# Editing a minibinder against a HAD hydrolase-like protein

The target is a HAD hydrolase-like protein from a Chloroflexota bacterium.

Target sequence: MLCGMQLSAVFFTLDSIVVDDSAKPGASALLDALDARGVVSAVLTNNPSEPTRTLLETLELIPHALVGTDSERKPMPAPDLLFRACEVLDVPPWEVLLVDCSDAGRQTAASAGCLFAGMNTSGAFTIGGLEDVVGIVDGAGPSR

Starting binder sequence: MSRRERHRRLIREIRALYRRIRNGKSDDVERLRRLLEELEGIEGAEVRFFYTIFLERILRRRQ

Here is the predicted structure of the unmutated complex.
Amino acid sequence: MLCGMQLSAVFFTLDSIVVDDSAKPGASALLDALDARGVVSAVLTNNPSEPTRTLLETLELIPHALVGTDSERKPMPAPDLLFRACEVLDVPPWEVLLVDCSDAGRQTAASAGCLFAGMNTSGAFTIGGLEDVVGIVDGAGPSR
Amino acid sequence: MSRRERHRRLIREIRALYRRIRNGKSDDVERLRRLLEELEGIEGAEVRFFYTIFLERILRRRQ
């Protein structure tokens, strides 16, 4: 099922990379690894974007985009935040892997038509930590 | 051209140039700066801050 699949982006819910205002193990290294591979990244949050931006800046977690509920966007599990990130990064939803630790993320991915990597929860991929994401990206293979 | 279409073309151009500069296939940093300034002139706040950080990283590496 992964053969011939292309991933252009990995999106993270805030809780998948931050716990108690600290970066989860491997979060910064993962964002750097995605950038090195030409894979764009976004953080999605059900909060307003500005406080989340300040937090990410403080933690030196630098995605390509951050999308919050500003401008009255519907929160996850609605797909609206994910669709906005796709729009601003110019990637189609079917080339996106969404990483989250909850059923809300899984429902978001299903509604948007993107792949889901569940941290200790059900998904197309079940992962134990952020270190597993690079293998999923590399397994999909860049087309060049 | 609609604002959405202009934004999409701009993001595509920024991504392509950034990747070429990052991979050592271009050194046209001034063009990337101009594109980022144009991005600030349209709705796209979600990416504007982070691409500015990427530009700063590129400029630092040229030191």

All structures and outcomes here are computed predictions, and none has been tested by experiment.

## Candidate 1: I11->D

I11, in the binder's first helix, rests against target V88, L89 and D90. With aspartate in its place, predicted binding is much weaker, and the starting sequence remains the working design.

The candidate has no reliable modelled placement on the target. The likely problem is twofold: a hydrophobic contact is removed, and a negative charge arrives beside the target's negative D90.

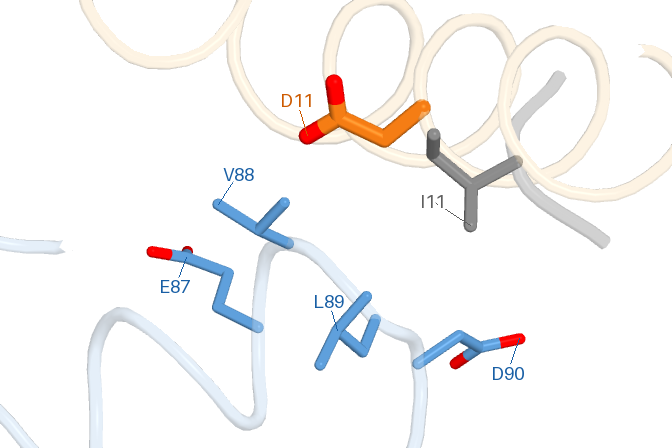
I11->D near target E87, V88, L89 and D90, with the old side chain gray, the new one orange and target residues blue. Throughout, dashed lines are the polar contacts of just the one model drawn; the text follows the consensus of the predictions, so the two can differ.

## Candidate 2: Y51->K

Y51, in the binder's third helix, only grazes target H64. The predicted effect of lysine here is negative, so the edit is dropped.

No dependable binding arrangement emerges. So light a contact does not explain the loss, though the tyrosine may help support the binder's own helices.

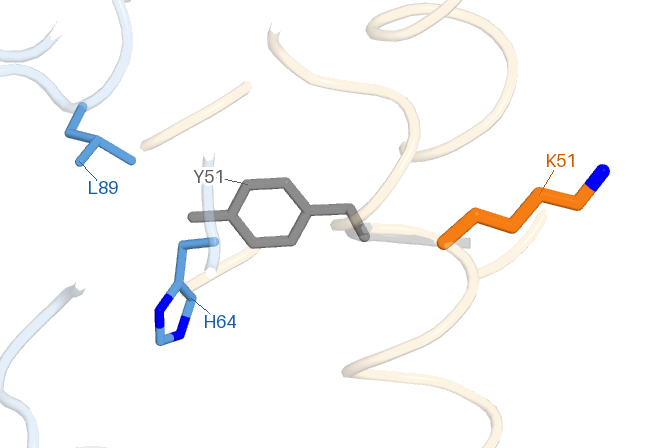
Y51->K, shown with target H64 and L89.

## Candidate 3: R12->N

Binder R12, in the first helix, forms a salt bridge with target D90. Asparagine is predicted to be neutral, and the working design keeps its arginine.

N12 hydrogen-bonds to D90 instead, and the binder shifts. Its R19 gains a salt bridge with target D35 and its F49 reaches target L56 and I62, while its I11 leaves target L89 and its F54 leaves target I62 and H64. These changes may roughly cancel, and the charge at position 12 appears dispensable.

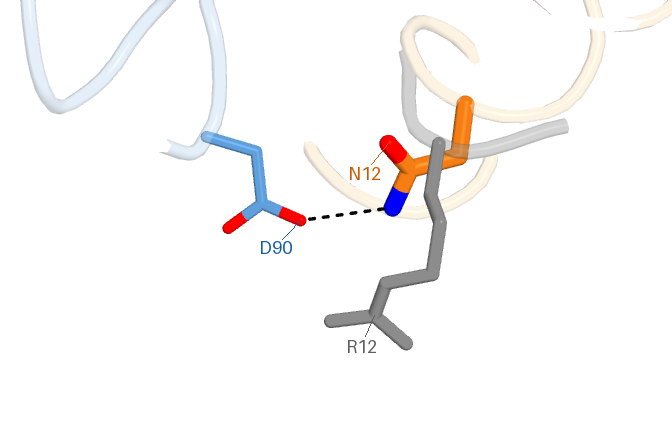
R12->N beside target D90.

## Candidate 4: F50->I

F50, in the binder's third helix, lies across target I62, P63, H64, A65 and L66. The isoleucine candidate ranks worse and is set aside.

Binder I50 reaches only P63 and H64 of that stretch. Elsewhere, binder I53 gains target E57 and binder I11 loses target V88. Isoleucine is hydrophobic, but its short, branched shape probably cannot cover this surface as a flat ring does.

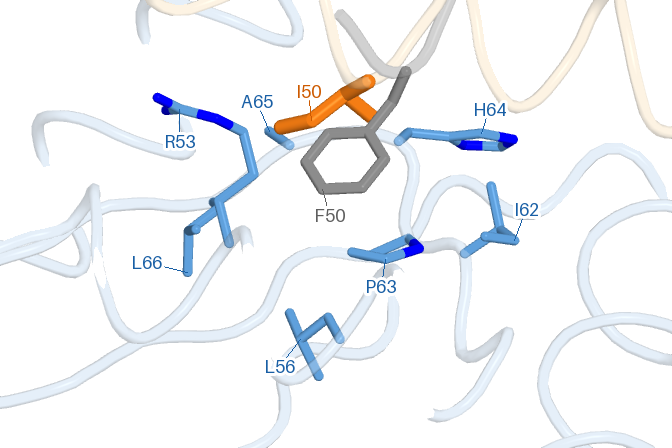
F50->I, with target R53, L56 and I62 through L66.

## Candidate 5: F49->H

Binder F49, also in the third helix, leans on target R53 and E57. Predicted affinity is higher with histidine, and F49->H enters the working design.

H49 keeps both contacts, adds target I62 and hydrogen-bonds to E57. A ring with polar nitrogens plausibly suits these charged neighbours better than a plain hydrocarbon ring. The gain comes even though binder I11 loses target V88 and binder F54 loses target I62 and H64.

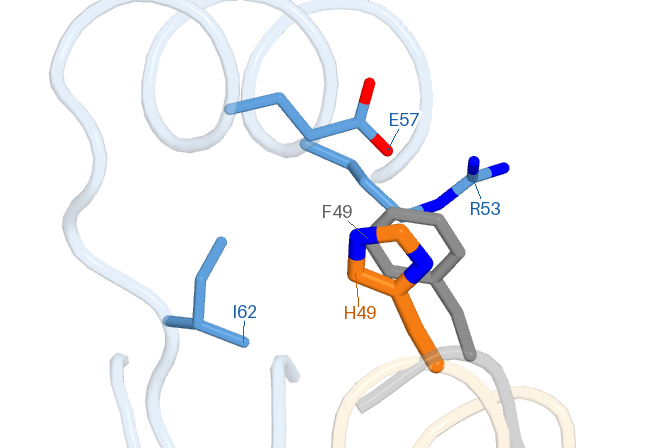
F49->H among target R53, E57 and I62.

## Candidate 6: E46->W

E46, early in the binder's third helix, forms salt bridges with target R73 and R84. It also touches target L66, V67 and V88, and shares a backbone hydrogen bond with L66. Tryptophan is predicted to be strongly beneficial and is carried forward alongside H49.

The binder settles into a different position. W46 hydrogen-bonds to target S49 and lies against E50, R53 and L66. Binder F50 gains target R53 and A65, and binder R15 adds a hydrogen bond to the backbone of target D90. The broad ring and the repositioning seem to outweigh the lost salt bridges, which may have been worth little on a water-exposed surface.

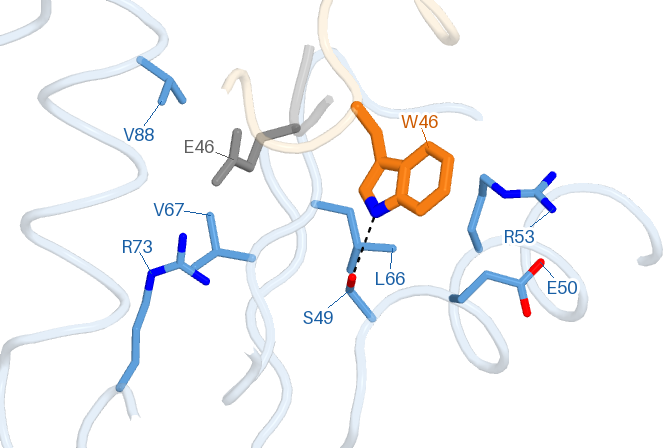
E46->W, with target S49, E50, R53, L66, V67, R73 and V88.

## Candidate 7: R19->E

In the first helix, binder R19 touches target G38 and hydrogen-bonds to the backbone of target D35. Reversing its charge leaves predicted binding about the same, and the edit is not adopted.

E19 sits near the like charge of D35, and the binder moves. Binder I42 and E43 come up to target D70, and E43 also meets target V88. Meanwhile binder W46 loses target S49 and E50, and binder H49 loses target R53. Position 19 may be peripheral enough for a shift to absorb the repulsion.

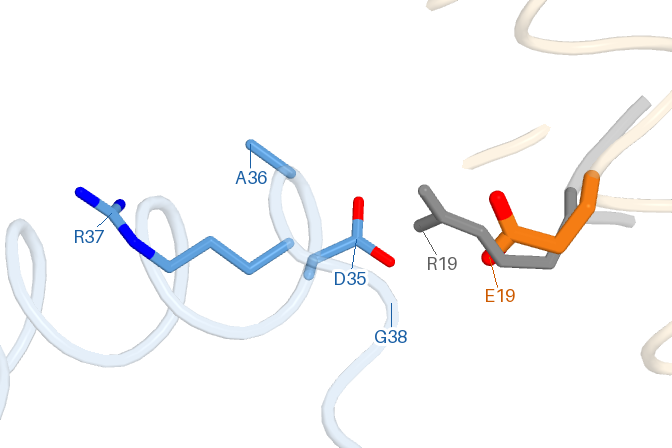
R19->E next to target D35, A36, R37 and G38.

## Candidate 8: Y51->M

In the working design, binder Y51 now rests against target H64. With methionine, the predicted effect is strongly negative, and tyrosine stays.

The complex cannot be modelled with confidence. Methionine is uncharged, so lysine's charge is unlikely to be the whole explanation for the earlier loss. Something particular to tyrosine seems to matter.

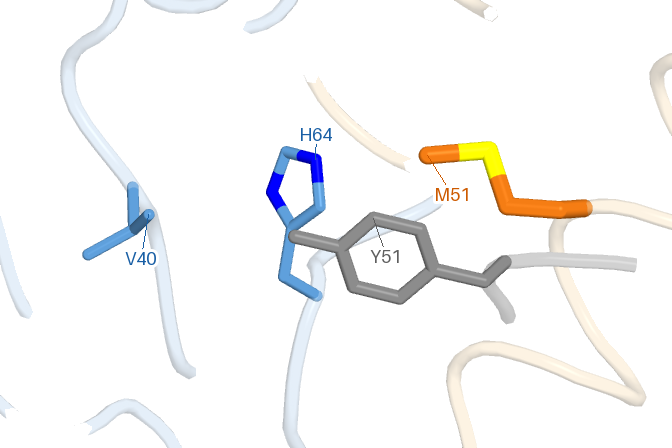
Y51->M, shown with target V40 and H64.

## Candidate 9: H7->R

H7, in the binder's first helix, contacts target V88. The arginine candidate ranks far worse and is discarded.

R7 forms a salt bridge with target E87, but it also approaches the positive target R84 and no longer covers V88. Binder R8 loses its packing against target D90, and binder F50 loses target R53. Repulsion and poorer packing probably cost more than the new salt bridge returns.

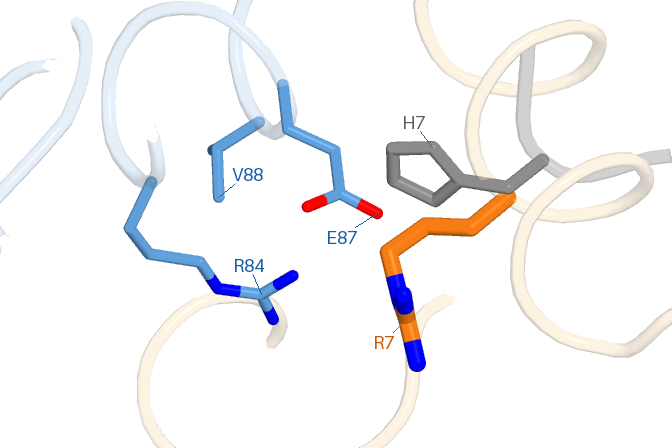
H7->R near target R84, E87 and V88.

## Candidate 10: Y51->N

This edit replaces binder Y51, the neighbour of target H64, with a small polar residue. Predicted affinity is much lower, and the working design is unchanged.

The binder's position on the target becomes uncertain. Asparagine can hydrogen-bond, as tyrosine can, but presumably lacks the reach and bulk to take over its role.

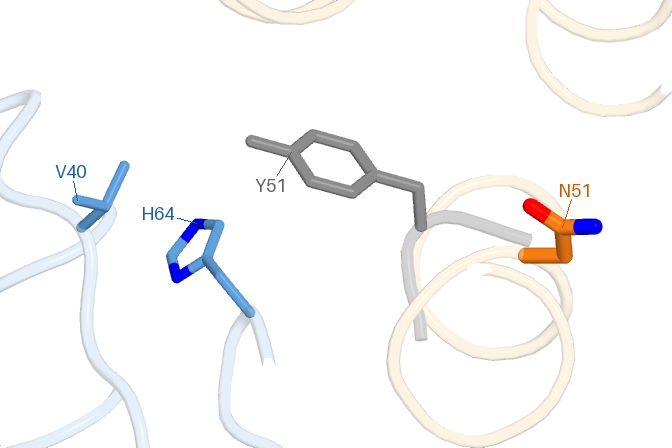
Y51->N laid onto the earlier design's pose, with target V40 and H64.

## Candidate 11: F50->K

Binder F50 currently touches target R53 and the run from I62 to L66. Lysine is predicted to be strongly deleterious, so it is not kept.

K50 contacts target D35, I62, P63 and H64 and makes hydrogen bonds to the backbone at I62 and P63, but gives up R53, A65 and L66. Binder R57 gains a salt bridge with target E60, while binder H7 loses target V88 and binder R8 and R12 lose contacts with target D90. As with isoleucine, the missing ring is the likely cause, and new polar contacts do not compensate.

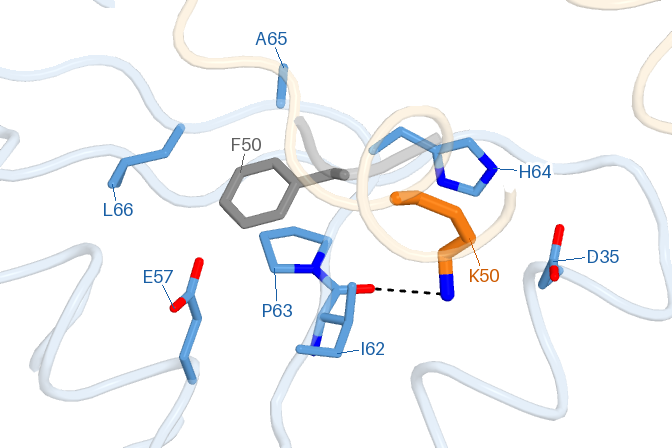
F50->K, with target D35, E57 and I62 through L66.

## Candidate 12: R15->Q

From the first helix, binder R15 lies against target V40 and hydrogen-bonds to the backbone of target L89 and D90. Predicted binding is far weaker with glutamine, and arginine is retained.

No trustworthy complex is obtained. Arginine's long side chain ends in a charged group that can donate hydrogen bonds to neighbouring backbone carbonyls together. The shorter, neutral glutamine probably cannot reproduce that grip.

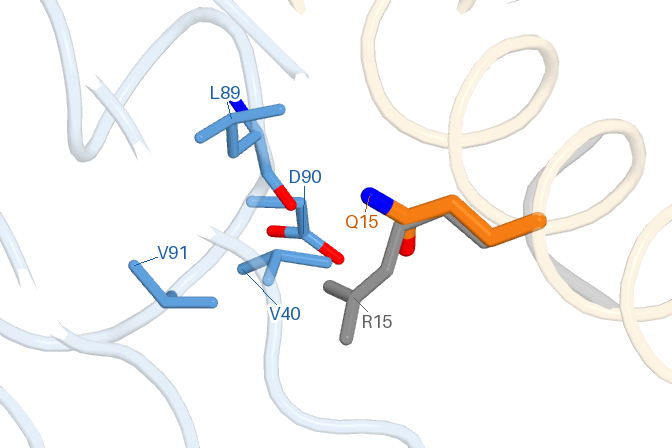
R15->Q laid onto the earlier design's pose, with target V40, L89, D90 and V91.

## Candidate 13: G44->W

Binder G44, near the start of the third helix, has no consistent contact with the target. With tryptophan there, the candidate ranks much worse and goes no further.

W44 does reach target V88, so the contacts do not explain the result. One possibility is that the binder needs glycine's small size or backbone freedom at this point.

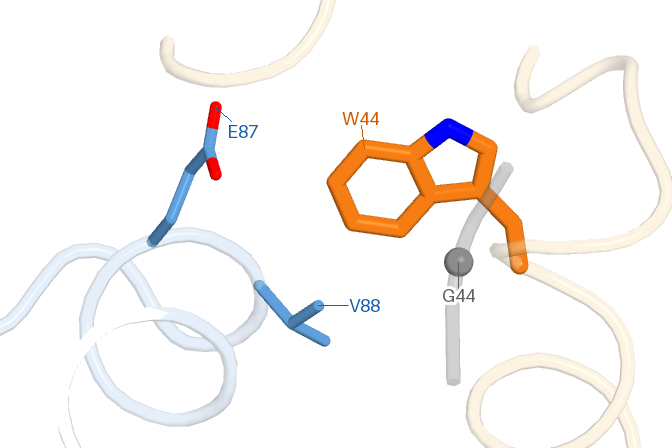
G44->W beside target E87 and V88.

## Candidate 14: Y51->F

Phenylalanine keeps the ring of binder Y51, which sits against target H64, and removes only the hydroxyl. The predicted effect is strongly negative, and Y51 remains.

Again the model finds no convincing placement. Taken with lysine, methionine and asparagine, this suggests that the position needs a hydroxyl presented on a ring. The contacts with the target do not reveal what that hydroxyl does.

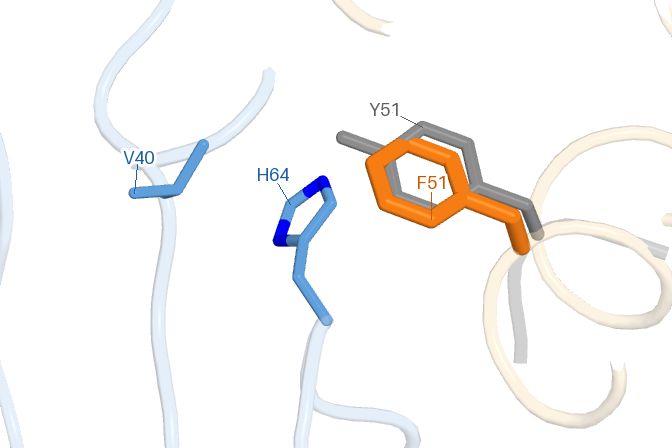
Y51->F, shown with target V40 and H64.

## Candidate 15: F54->K

Binder F54, further along the third helix, covers target I62, P63 and H64 in the working design. Lysine leaves predicted affinity essentially unchanged, and phenylalanine stays.

K54 still touches I62 and H64, hydrogen-bonds to the I62 backbone and forms a salt bridge with target D35. Its hydrocarbon stem probably replaces part of the ring's packing, while its charged tip makes up the difference.

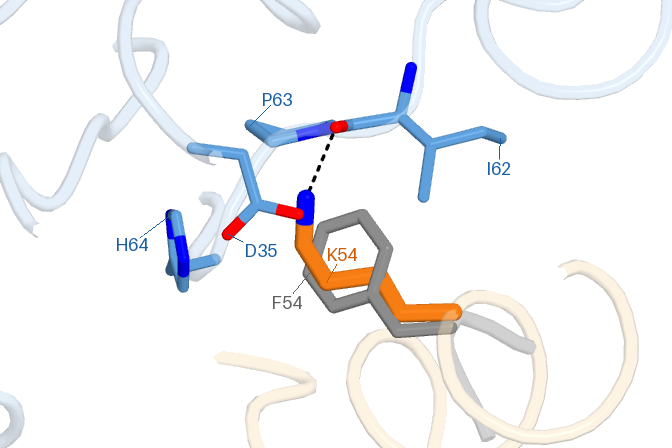
F54->K, with target D35, I62, P63 and H64.

## Candidate 16: F50->Y

This edit adds a hydroxyl to binder F50, whose ring meets target R53 and I62 through L66. Predicted binding is stronger, and Y50 joins H49 and W46 in the working design.

Y50 covers target I62 through A65 but not R53 or L66. Binder H7 gains a hydrogen bond to the backbone of target E87, and binder I42 and E43 approach target D70, the latter with a like charge. Binder H49 loses target R53 and E57, and binder I53 also loses E57.

Tyrosine preserves the ring that isoleucine and lysine lack. No hydrogen bond from its hydroxyl to the target appears, so the advantage over phenylalanine may come from the small adjustments elsewhere.

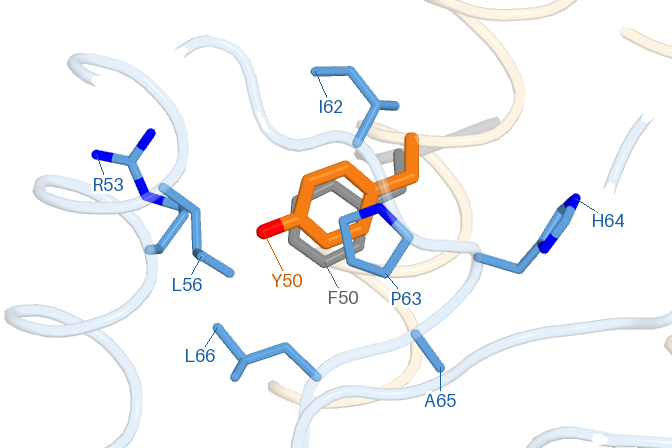
F50->Y, with target R53, L56 and I62 through L66.

## Candidate 17: F54->D

Binder F54 now contacts target D35, I62 and H64. Aspartate is predicted to be highly deleterious and is left out.

D54 loses that packing and places a negative charge near D35. Binder Y18 loses its hold on D35, and binder R15 loses its hydrogen bond to the backbone of target D90, although binder W46 gains target L56, E57 and I62. The contrast with lysine suggests that this position accepts a charge if it complements D35 and comes on a chain long enough to reach I62 and H64.

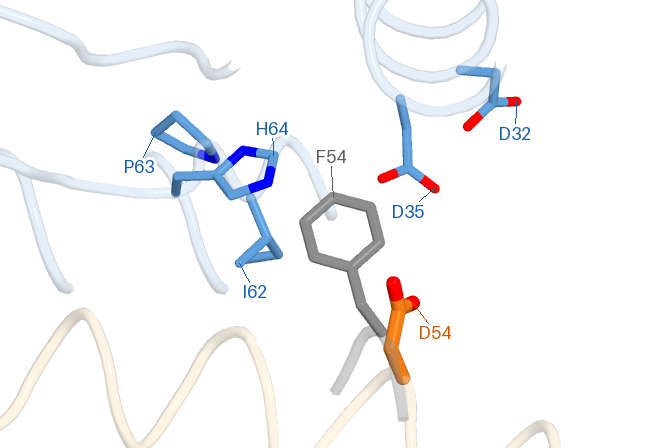
F54->D near target D32, D35, I62, P63 and H64.

## Candidate 18: R15->D

Aspartate replaces binder R15, which touches target V40 and bonds to the backbone of target L89 and D90. Predicted affinity is far lower, and the working design keeps R15.

The candidate yields no reliable bound structure. Like glutamine, aspartate is probably too short. It also cannot donate the hydrogen bonds and is likely repelled by D90.

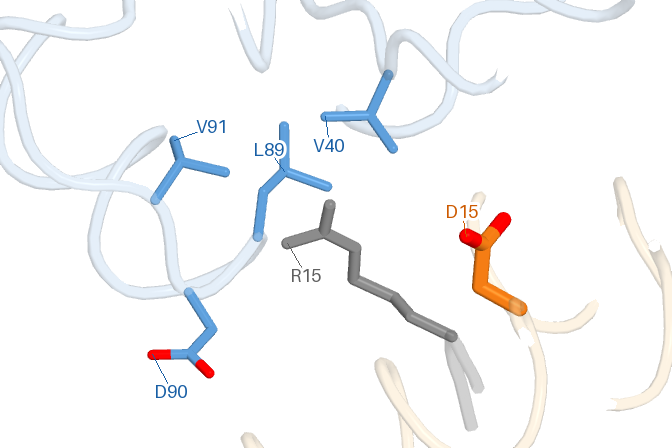
R15->D, with target V40, L89, D90 and V91.

## The resulting design

The best design carries E46->W + F49->H + F50->Y. It ranks far better than the start, and its interface is predicted with confidence.

Final binder sequence: MSRRERHRRLIREIRALYRRIRNGKSDDVERLRRLLEELEGIEGAWVRHYYTIFLERILRRRQ

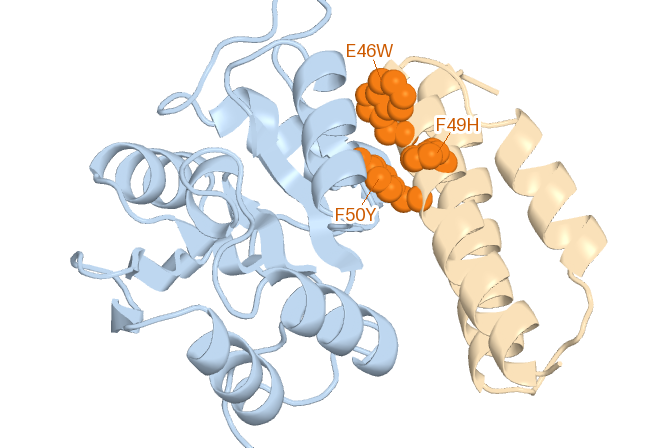
The whole final complex, with the target pale blue, the binder pale orange and the side chains that differ from the start as orange spheres.

## What this target wants from a binder

Along the binder's first helix, the predictions favor a hydrophobic I11 against target L89 and D90, arginine at 15 to grip the backbone there, and histidine over arginine at 7 beside target V88. Binder Y18 and R22 engage target D35, though neither is varied here. Positions 12 and 19 tolerate the polar replacements tried.

Along the third helix, the predictions favor rings. Tryptophan at 46, against target S49, E50, R53 and L66, gives the largest predicted gain. Position 50 needs an aromatic side chain over target I62 through A65, with tyrosine preferred, and position 51 accepts none of the replacements tried for tyrosine. Position 54 takes phenylalanine or lysine. Histidine at 49 is predicted to help when introduced, although it has no steady target contact in the final complex.

The predictions disfavor aspartate at binder positions 11, 15 and 54, each near an acidic target residue, as well as a shorter side chain at 15 and tryptophan in place of G44. Overall, they favor broad packing and well-placed hydrogen bonds over the simple addition of salt bridges.